The target is a PIN domain-containing protein from Phenylobacterium aquaticum.

Target sequence: MILGLDTRVVMALLSGAEPHYRRRLDEARALGAQACLSSIVLNELALAALKGPRVDQDLMRIDALVGEIEVEAWTAEDALAAARLRMELERDGQGIGAFDTLVAGQALSRGWTLVTTDAWAFLRVKGLALLDWSDPAGARDYSEAALARRMKAALVSGDR

Starting minibinder sequence: SMNKHEQLIAFQKDLEEFEKAQREEGLSLKKNYRIAKRFAQKFPLLKSVQEAAEEAMLELVKKMGYDSVEEYEADNDDDDD

Modelled complex:
């Protein structure tokens, strides 16, 4: 299983302020998953560093990160997949933002599970496997089976 | 008719709305039973959802003092829809 990390997940790893992101990454790797990030995500990280108050420090942190986590090149196949996705979403009035569309399109093209801090934003992308690492208590799985278990737990938790 | 993917999106939306209502209002066992029944019926292509909702219906009627869904519905003159 290959995990494509979105920009907000990678920023959380770089900041270290929320240690559960590193824990989720370590747990996934222990189970045999590979983590990567798109060159599009790297572009966003670098831009944020260049606009921020600590350019040299932030660029050094990004350099260390790309020594640890594979950066996947943007290819012609990725570009075509992202274009088809964007056209489909815009026809349905369900746009998700330009960079999110590129990253989701690459995840579809490559068969990655996209790891995000906001799976709700990506739920309209048909066929996209999603993990949401934002909850410190546990990763949220948006598969039918996981949502069904979550529904049942909420329904039967009452005692009135 | 909605395909399976469209049903999954609609189910996720309804689930979030229910979870919000449960947090904010604290819904009754009878209300949760009606919601479970709606989940069991609204998404026919989501077999895991249908099965889990039917299991929830049974657990809820047992919490309300009934031995079965049939017994509960006979006694409660089902005027929900």
């Amino acid at each position: 299983m290959i995990l494509g990390l979105d920009t907000r997940v990678v920023m959380a790893l770089l900041s270290g302020a929320e240690p559960h992101y590193r824990r989720r990454l370590d747990e996934a790797r222990a189970l045999g998953a590979q983590a990567c990030l798109s060159s599009i995500v790297l572009n966003e990280l670098a831009l944020a560093a260049l606009k921020g108050p600590r350019v040299d420090q932030d660029l050094m942190r990004i350099d260390a990160l790309v020594g640890e986590i594979e950066v996947e090149a943007w290819t012609a196949e990725d570009a075509l997949a992202a274009a088809r996705l964007r056209m489909e979403l815009e026809r349905d009035g369900q746009g998700i933002g330009a960079f999110d569309t590129l990253v989701a399109g690459q995840a579809l093209s490559r068969g990655w599970t996209l790891v995000t801090t906001d799976a709700w934003a990506f739920l309209r992308v048909k066929g996209l496997a999603l993990l949401d690492w934002s909850d410190p208590a546990g990763a949220r799985d948006y598969s039918e089976a996981a949502l069904a278990r979550r529904m049942k737990a909420a329904l039967v938790s009452g005692d009135r | 008719s909605m395909n399976k993917h469209e049903q999954l999106i609609a189910f996720q939306k309804d689930l979030e709305e229910f979870e919000k209502a449960q947090r904010e209002e604290g819904l009754s066992l009878k209300k949760n039973y009606r919601i479970a029944k709606r989940f069991a019926q609204k998404f026919p292509l989501l077999k895991s959802v249908q099965e889990a909702a039917e299991e929830a219906m049974l657990e809820l009627v047992k919490k309300m003092g009934y031995d079965s869904v049939e017994e509960y519905e006979a006694d409660n003159d089902d005027d929900d829809d």

All structures and changes in binding described here are computational predictions, not measurements.

## Candidate 1

The starting design, the first template, receives L15M, A36F, K47M and K63Y. Binder L15 rests on target R150 and M151, and A36 on target L155, while K47 and K63 hydrogen-bond to target E144 and the V156/G158 backbone, respectively. Predicted affinity decreases sharply, and the template stays. No reliable pose emerges; crowding at position 36 is one possible cause.

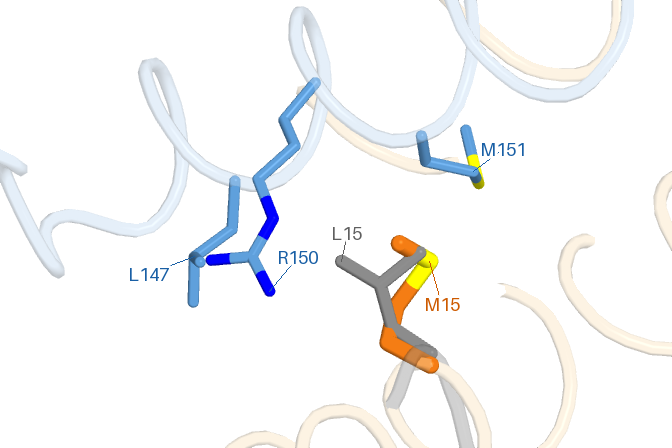
L15M near target L147, R150 and M151, with old side chains gray, new ones orange and target residues blue. Each close-up shows one of several predicted models, with close polar atoms joined by dashes; the description keeps to bonds found in a majority of the models.

## Candidate 2

The swaps are N3S, K4R, H5Q and F39L. Binder N3 grazes target K126, H5 lies against it, K4 salt-bridges target E144, and F39 covers target M151. Predicted affinity is essentially unchanged, so the template stays. S3 and Q5 lack steady contacts, but R4 keeps the salt bridge and L39 the packing, probably because both conserve the original chemistry.

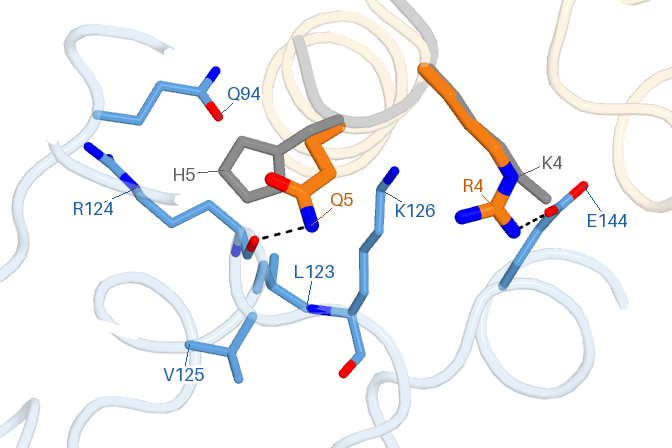
H5Q and K4R near target K126 and E144.

## Candidate 3

L29E and F39R alter binder residues that contact target G158–R160 and M151, respectively. The pair is computed to be unfavorable and is dropped. The pose is uncertain, but charged arginine plausibly suits the nonpolar M151 less than phenylalanine or leucine does.

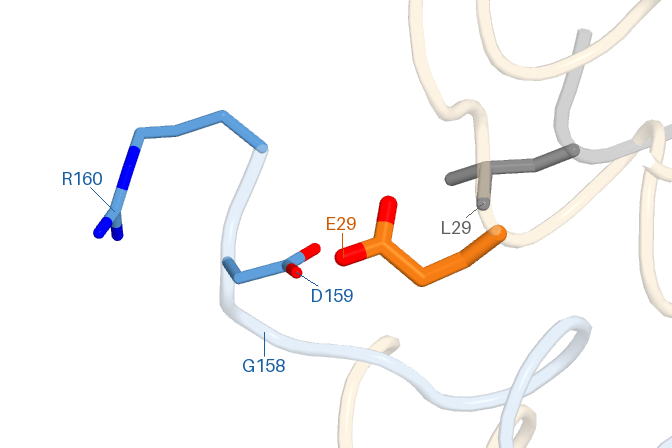
L29E near target G158, D159 and R160.

## Candidate 4

L29M and A36Y replace the binder leucine against target G158–R160 and the alanine against target L155. Predicted affinity is lower, and neither swap is kept. No dependable pose results. Both aromatic replacements of A36 occur in weaker candidates, suggesting limited room, although neither is tested alone.

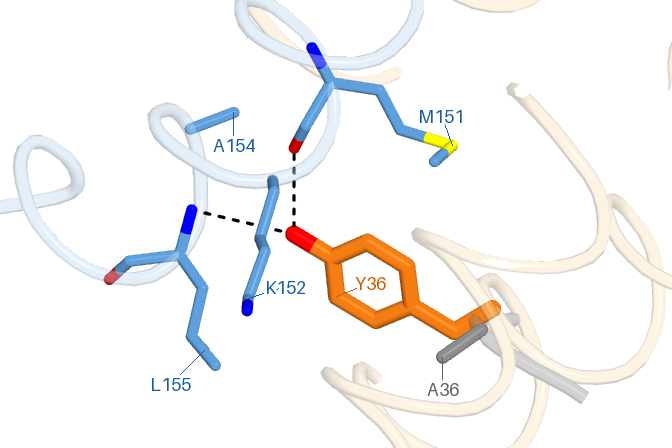
A36Y near target M151 and L155.

## Candidate 5

This candidate combines V49T and E59A. Binder V49 touches target M151, while E59 salt-bridges target K152 and contacts V156. The pair is computed to be about neutral and is not adopted. T49, similar to valine in shape, keeps the packing and adds hydrogen bonding to target E144. That may offset the lost salt bridge, or the bridge may matter little.

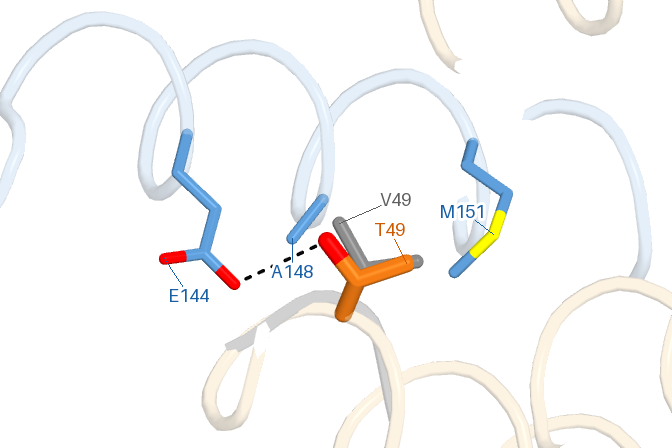
V49T near target E144, A148 and M151.

## Candidate 6

E19N and N32F change the binder's salt-bridge partner for target R150 and its hydrogen-bond partner for the target L155 backbone. Predicted affinity decreases steeply, leaving the template in place. The model finds no convincing pose. Neutral asparagine cannot preserve the charge pairing, and phenylalanine may be too bulky at position 32.

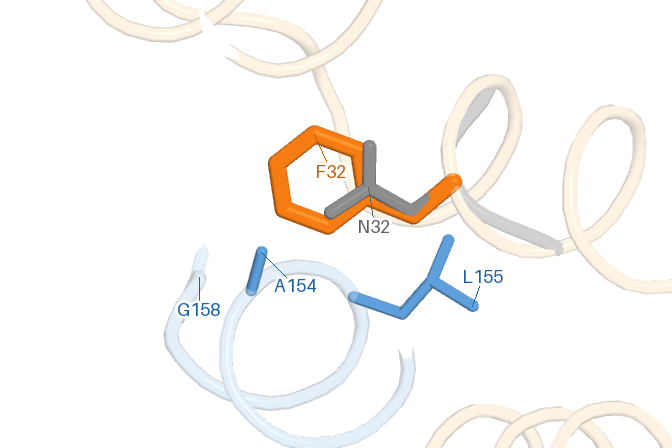
N32F near target A154, L155 and G158.

## Candidate 7

V49G and A53R replace two helix 3 residues of the binder that both contact target M151. Predicted affinity is lower, and the candidate is discarded. Without a trustworthy pose the cause is unclear, but glycine removes packing surface and can weaken a helix, while arginine brings bulk and charge to a nonpolar site.

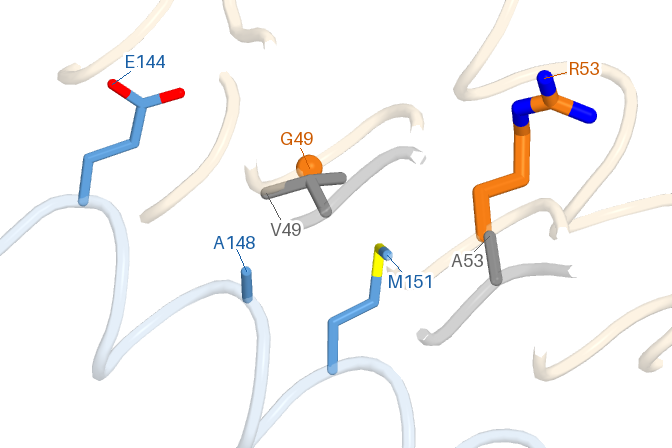
V49G and A53R near target E144, A148 and M151.

## Candidate 8

The swaps are K4E and G26L. Binder K4 pairs with target E144, and the loop residue G26 hydrogen-bonds through its backbone to target R160. The combination is computed to be strongly unfavorable and is rejected. No pose is well supported. E4 would probably repel E144, and leucine may not accommodate the loop geometry that glycine allows.

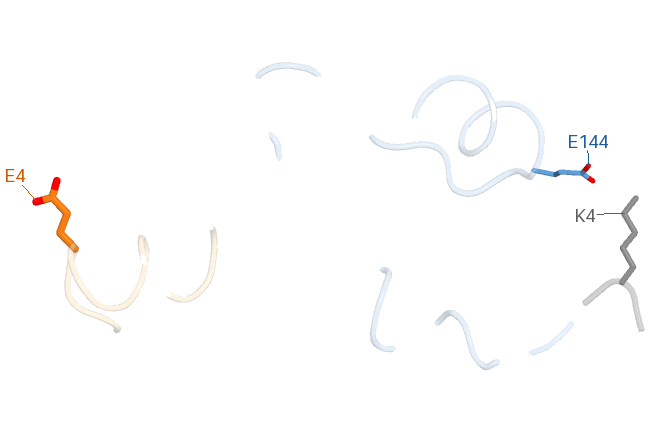
K4E near target E144.

## Candidate 9

Q12A shortens a binder side chain that touches target L123 and L147, and L29P replaces the leucine against target G158–R160. Predicted affinity increases greatly, and this becomes the template. A12 contacts target W120, while P29 makes no steady contact. Binder I9, L15 and E16 gain contacts with target R124, L147 and Y142, respectively. The small alanine may let helix 1 settle closer, though the proline could also contribute. The L29 contacts appear dispensable.

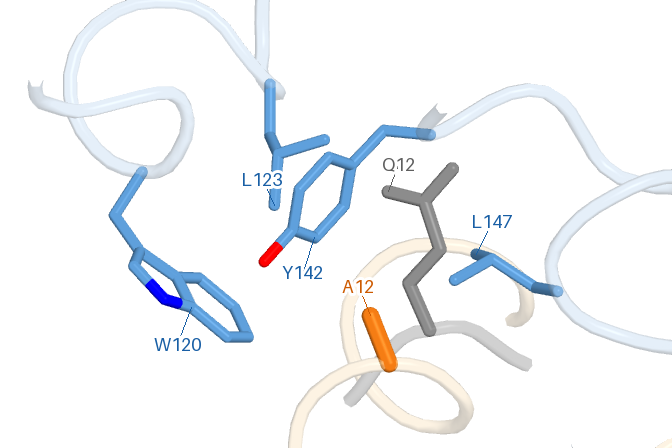
Q12A near target W120, L123, Y142 and L147.

## Candidate 10

Helix 1 receives I9V, F11L, K13I and Q22Y. Binder I9 touches target L123 and R124, F11 spans target L147, A148 and M151, K13 meets target W120, and Q22 hydrogen-bonds to the target A154 backbone. Predicted affinity is much lower, so the template stands. V9 and I13 keep their partners, Y22 shifts to target G158, and L11 reaches only target L147. Reduced coverage at position 11 is a likely contributor.

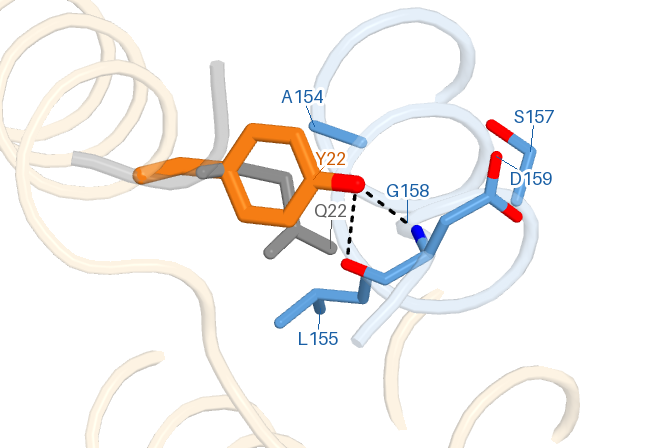
Q22Y near target A154, L155 and G158.

## Candidate 11

F11E and L46V alter the binder ring over target L147, A148 and M151 and the loop leucine against target E144. Predicted affinity decreases markedly, and both swaps are dropped. V46 still contacts E144, but E11 only brushes M151, and binder K47 loses its backbone bond to E144. Together with candidate 10, this suggests that position 11 needs a large hydrophobic side chain.

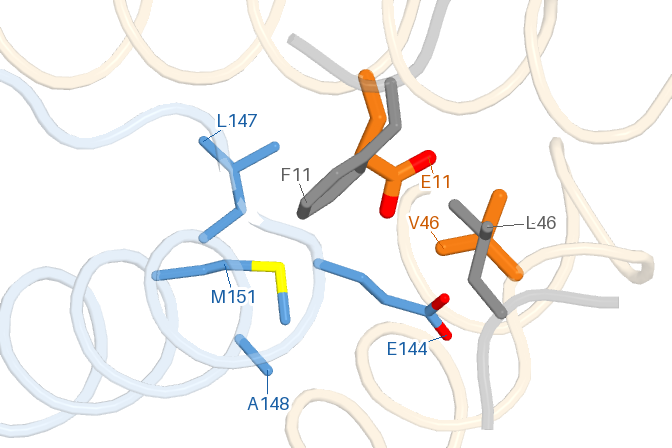
F11E and L46V near target E144, L147, A148 and M151.

## Candidate 12

The swaps are L8F, K31S, A52L and L58K. Binder L8 touches target E144 and A52 touches target A148, whereas K31 and L58 have no steady partners. The set is computed to be favorable and becomes the template. F8 spreads across target L123, S143, E144 and L147, and L52 across target A148, R149 and K152. S31 and K58 remain off the interface. The larger hydrophobic side chains probably fill unused space, though their separate effects are unknown.

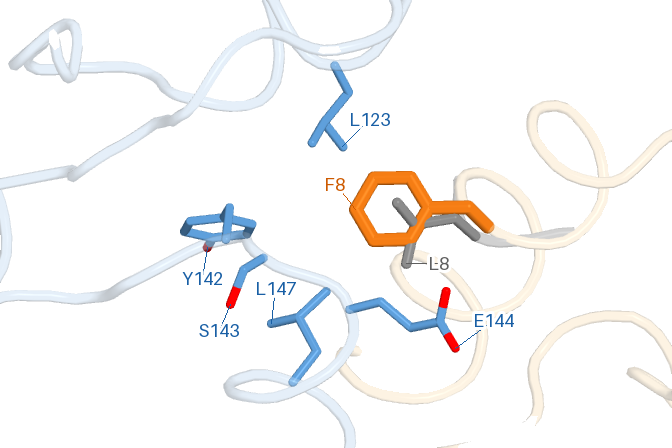
L8F near target L123, S143, E144 and L147.

## Candidate 13

This candidate carries E19K, I35F, E55A and A56G. Binder E19 and E55 salt-bridge target R150 and K152, respectively, while I35 and A56 contact target L155. Predicted affinity is far lower, and the template is retained. Both bridges disappear, F35 only grazes L155, and G56 loses it. Placing a lysine near R150 and loosening the packing around L155 may both be costly.

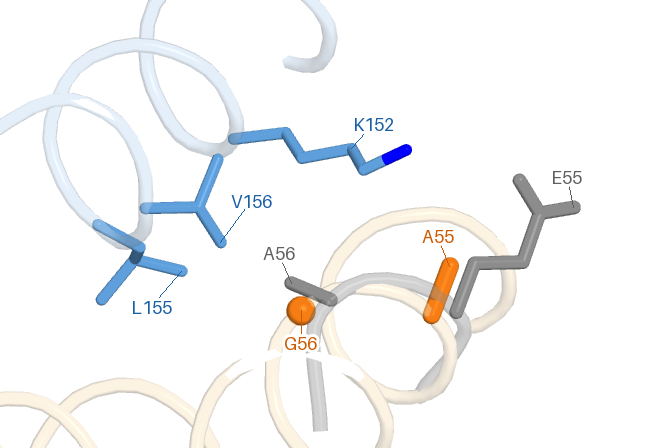
A56G and E55A near target K152, L155 and V156.

## Candidate 14

K4A and L46I both change binder contacts with target E144, a salt bridge and a packing contact, respectively. The pair is computed to be highly unfavorable and is not kept. I46 maintains the packing, whereas A4 has no steady contact. The missing positive charge is the likelier cause, consistent with candidate 2 tolerating arginine and candidate 8 faring poorly with glutamate.

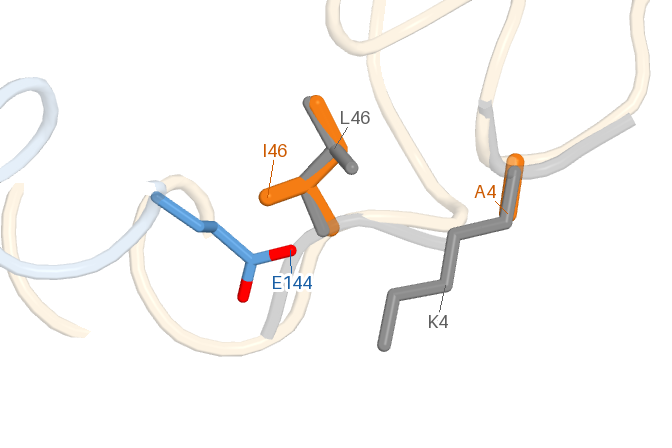
L46I and K4A near target E144.

## Candidate 15

N32L replaces a binder asparagine that touches target L155 and hydrogen-bonds to its backbone, and K58L restores the original leucine away from the interface. Predicted affinity is higher, making this the template. L32 gives up the hydrogen bond but still packs against L155, and L58 makes no steady contact. A leucine pairing plausibly suits this nonpolar patch better than asparagine or the bulkier phenylalanine of candidate 6, although K58L may also contribute.

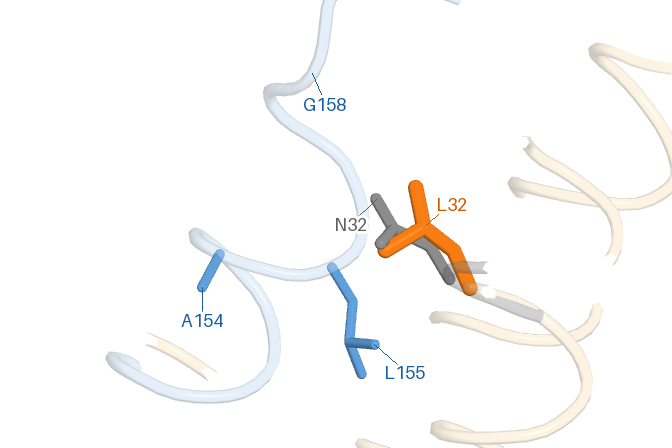
N32L near target A154, L155 and G158.

## Candidate 16

E16K and F18A change binder residues that lie against target W120 and target A154/L155, respectively. Predicted affinity decreases by a large margin, and the template stays. K16 still touches W120, but A18 has no steady contact, and binder H5 and F11 also lose interactions. Removing the ring probably uncovers the hydrophobic patch, though the charge reversal cannot be excluded.

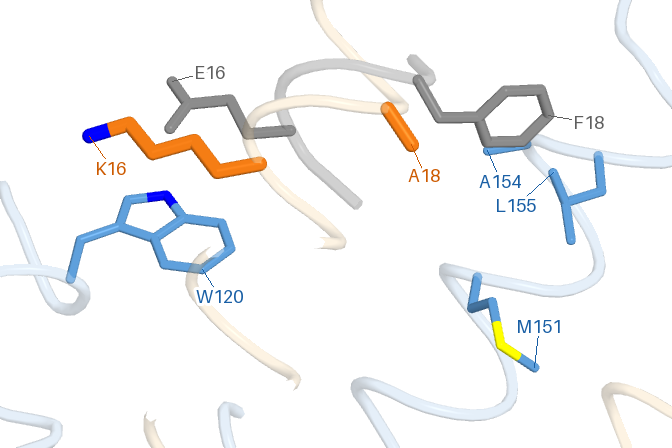
E16K and F18A near target W120, A154 and L155.

## What the predictions favor

Candidate 15 is the best design overall, with a confidently modelled interface and much higher predicted affinity than the start. It carries L8F, Q12A, L29P, K31S, N32L and A52L.

Final sequence: SMNKHEQFIAFAKDLEEFEKAQREEGLSPKSLYRIAKRFAQKFPLLKSVQELAEEAMLELVKKMGYDSVEEYEADNDDDDD

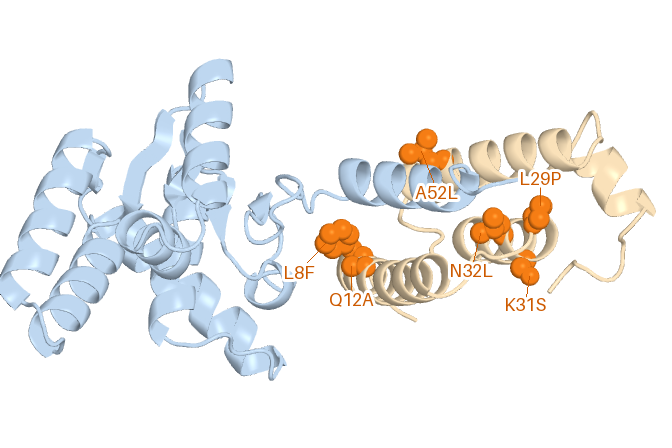
The final complex, with the target pale blue, the binder pale orange and side chains that differ from the start as orange spheres.

The predictions favor hydrophobic coverage of the target helix from E144 to V156, although the grouped swaps make each assignment an inference. On the binder, this means aromatic rings at 8, 11 and 18, leucine at 32 and 52, and phenylalanine or leucine at 39 against target M151. Position 49 accepts valine or threonine. Small residues appear to suit binder position 12 near target W120, 36 near target L155 and 53 near target M151.

Complementary charges flank this packing: lysine or arginine at binder position 4 for target E144, and glutamate at 19 for target R150. Binder E55 and E59 pair with target K152, although E59 appears replaceable. The predictions argue against removing or reversing the charges at 4 and 19, shrinking the rings at 11 and 18, placing charges against target M151, adding aromatic bulk at 32, 35 or 36, and putting glycine at 49 or 56.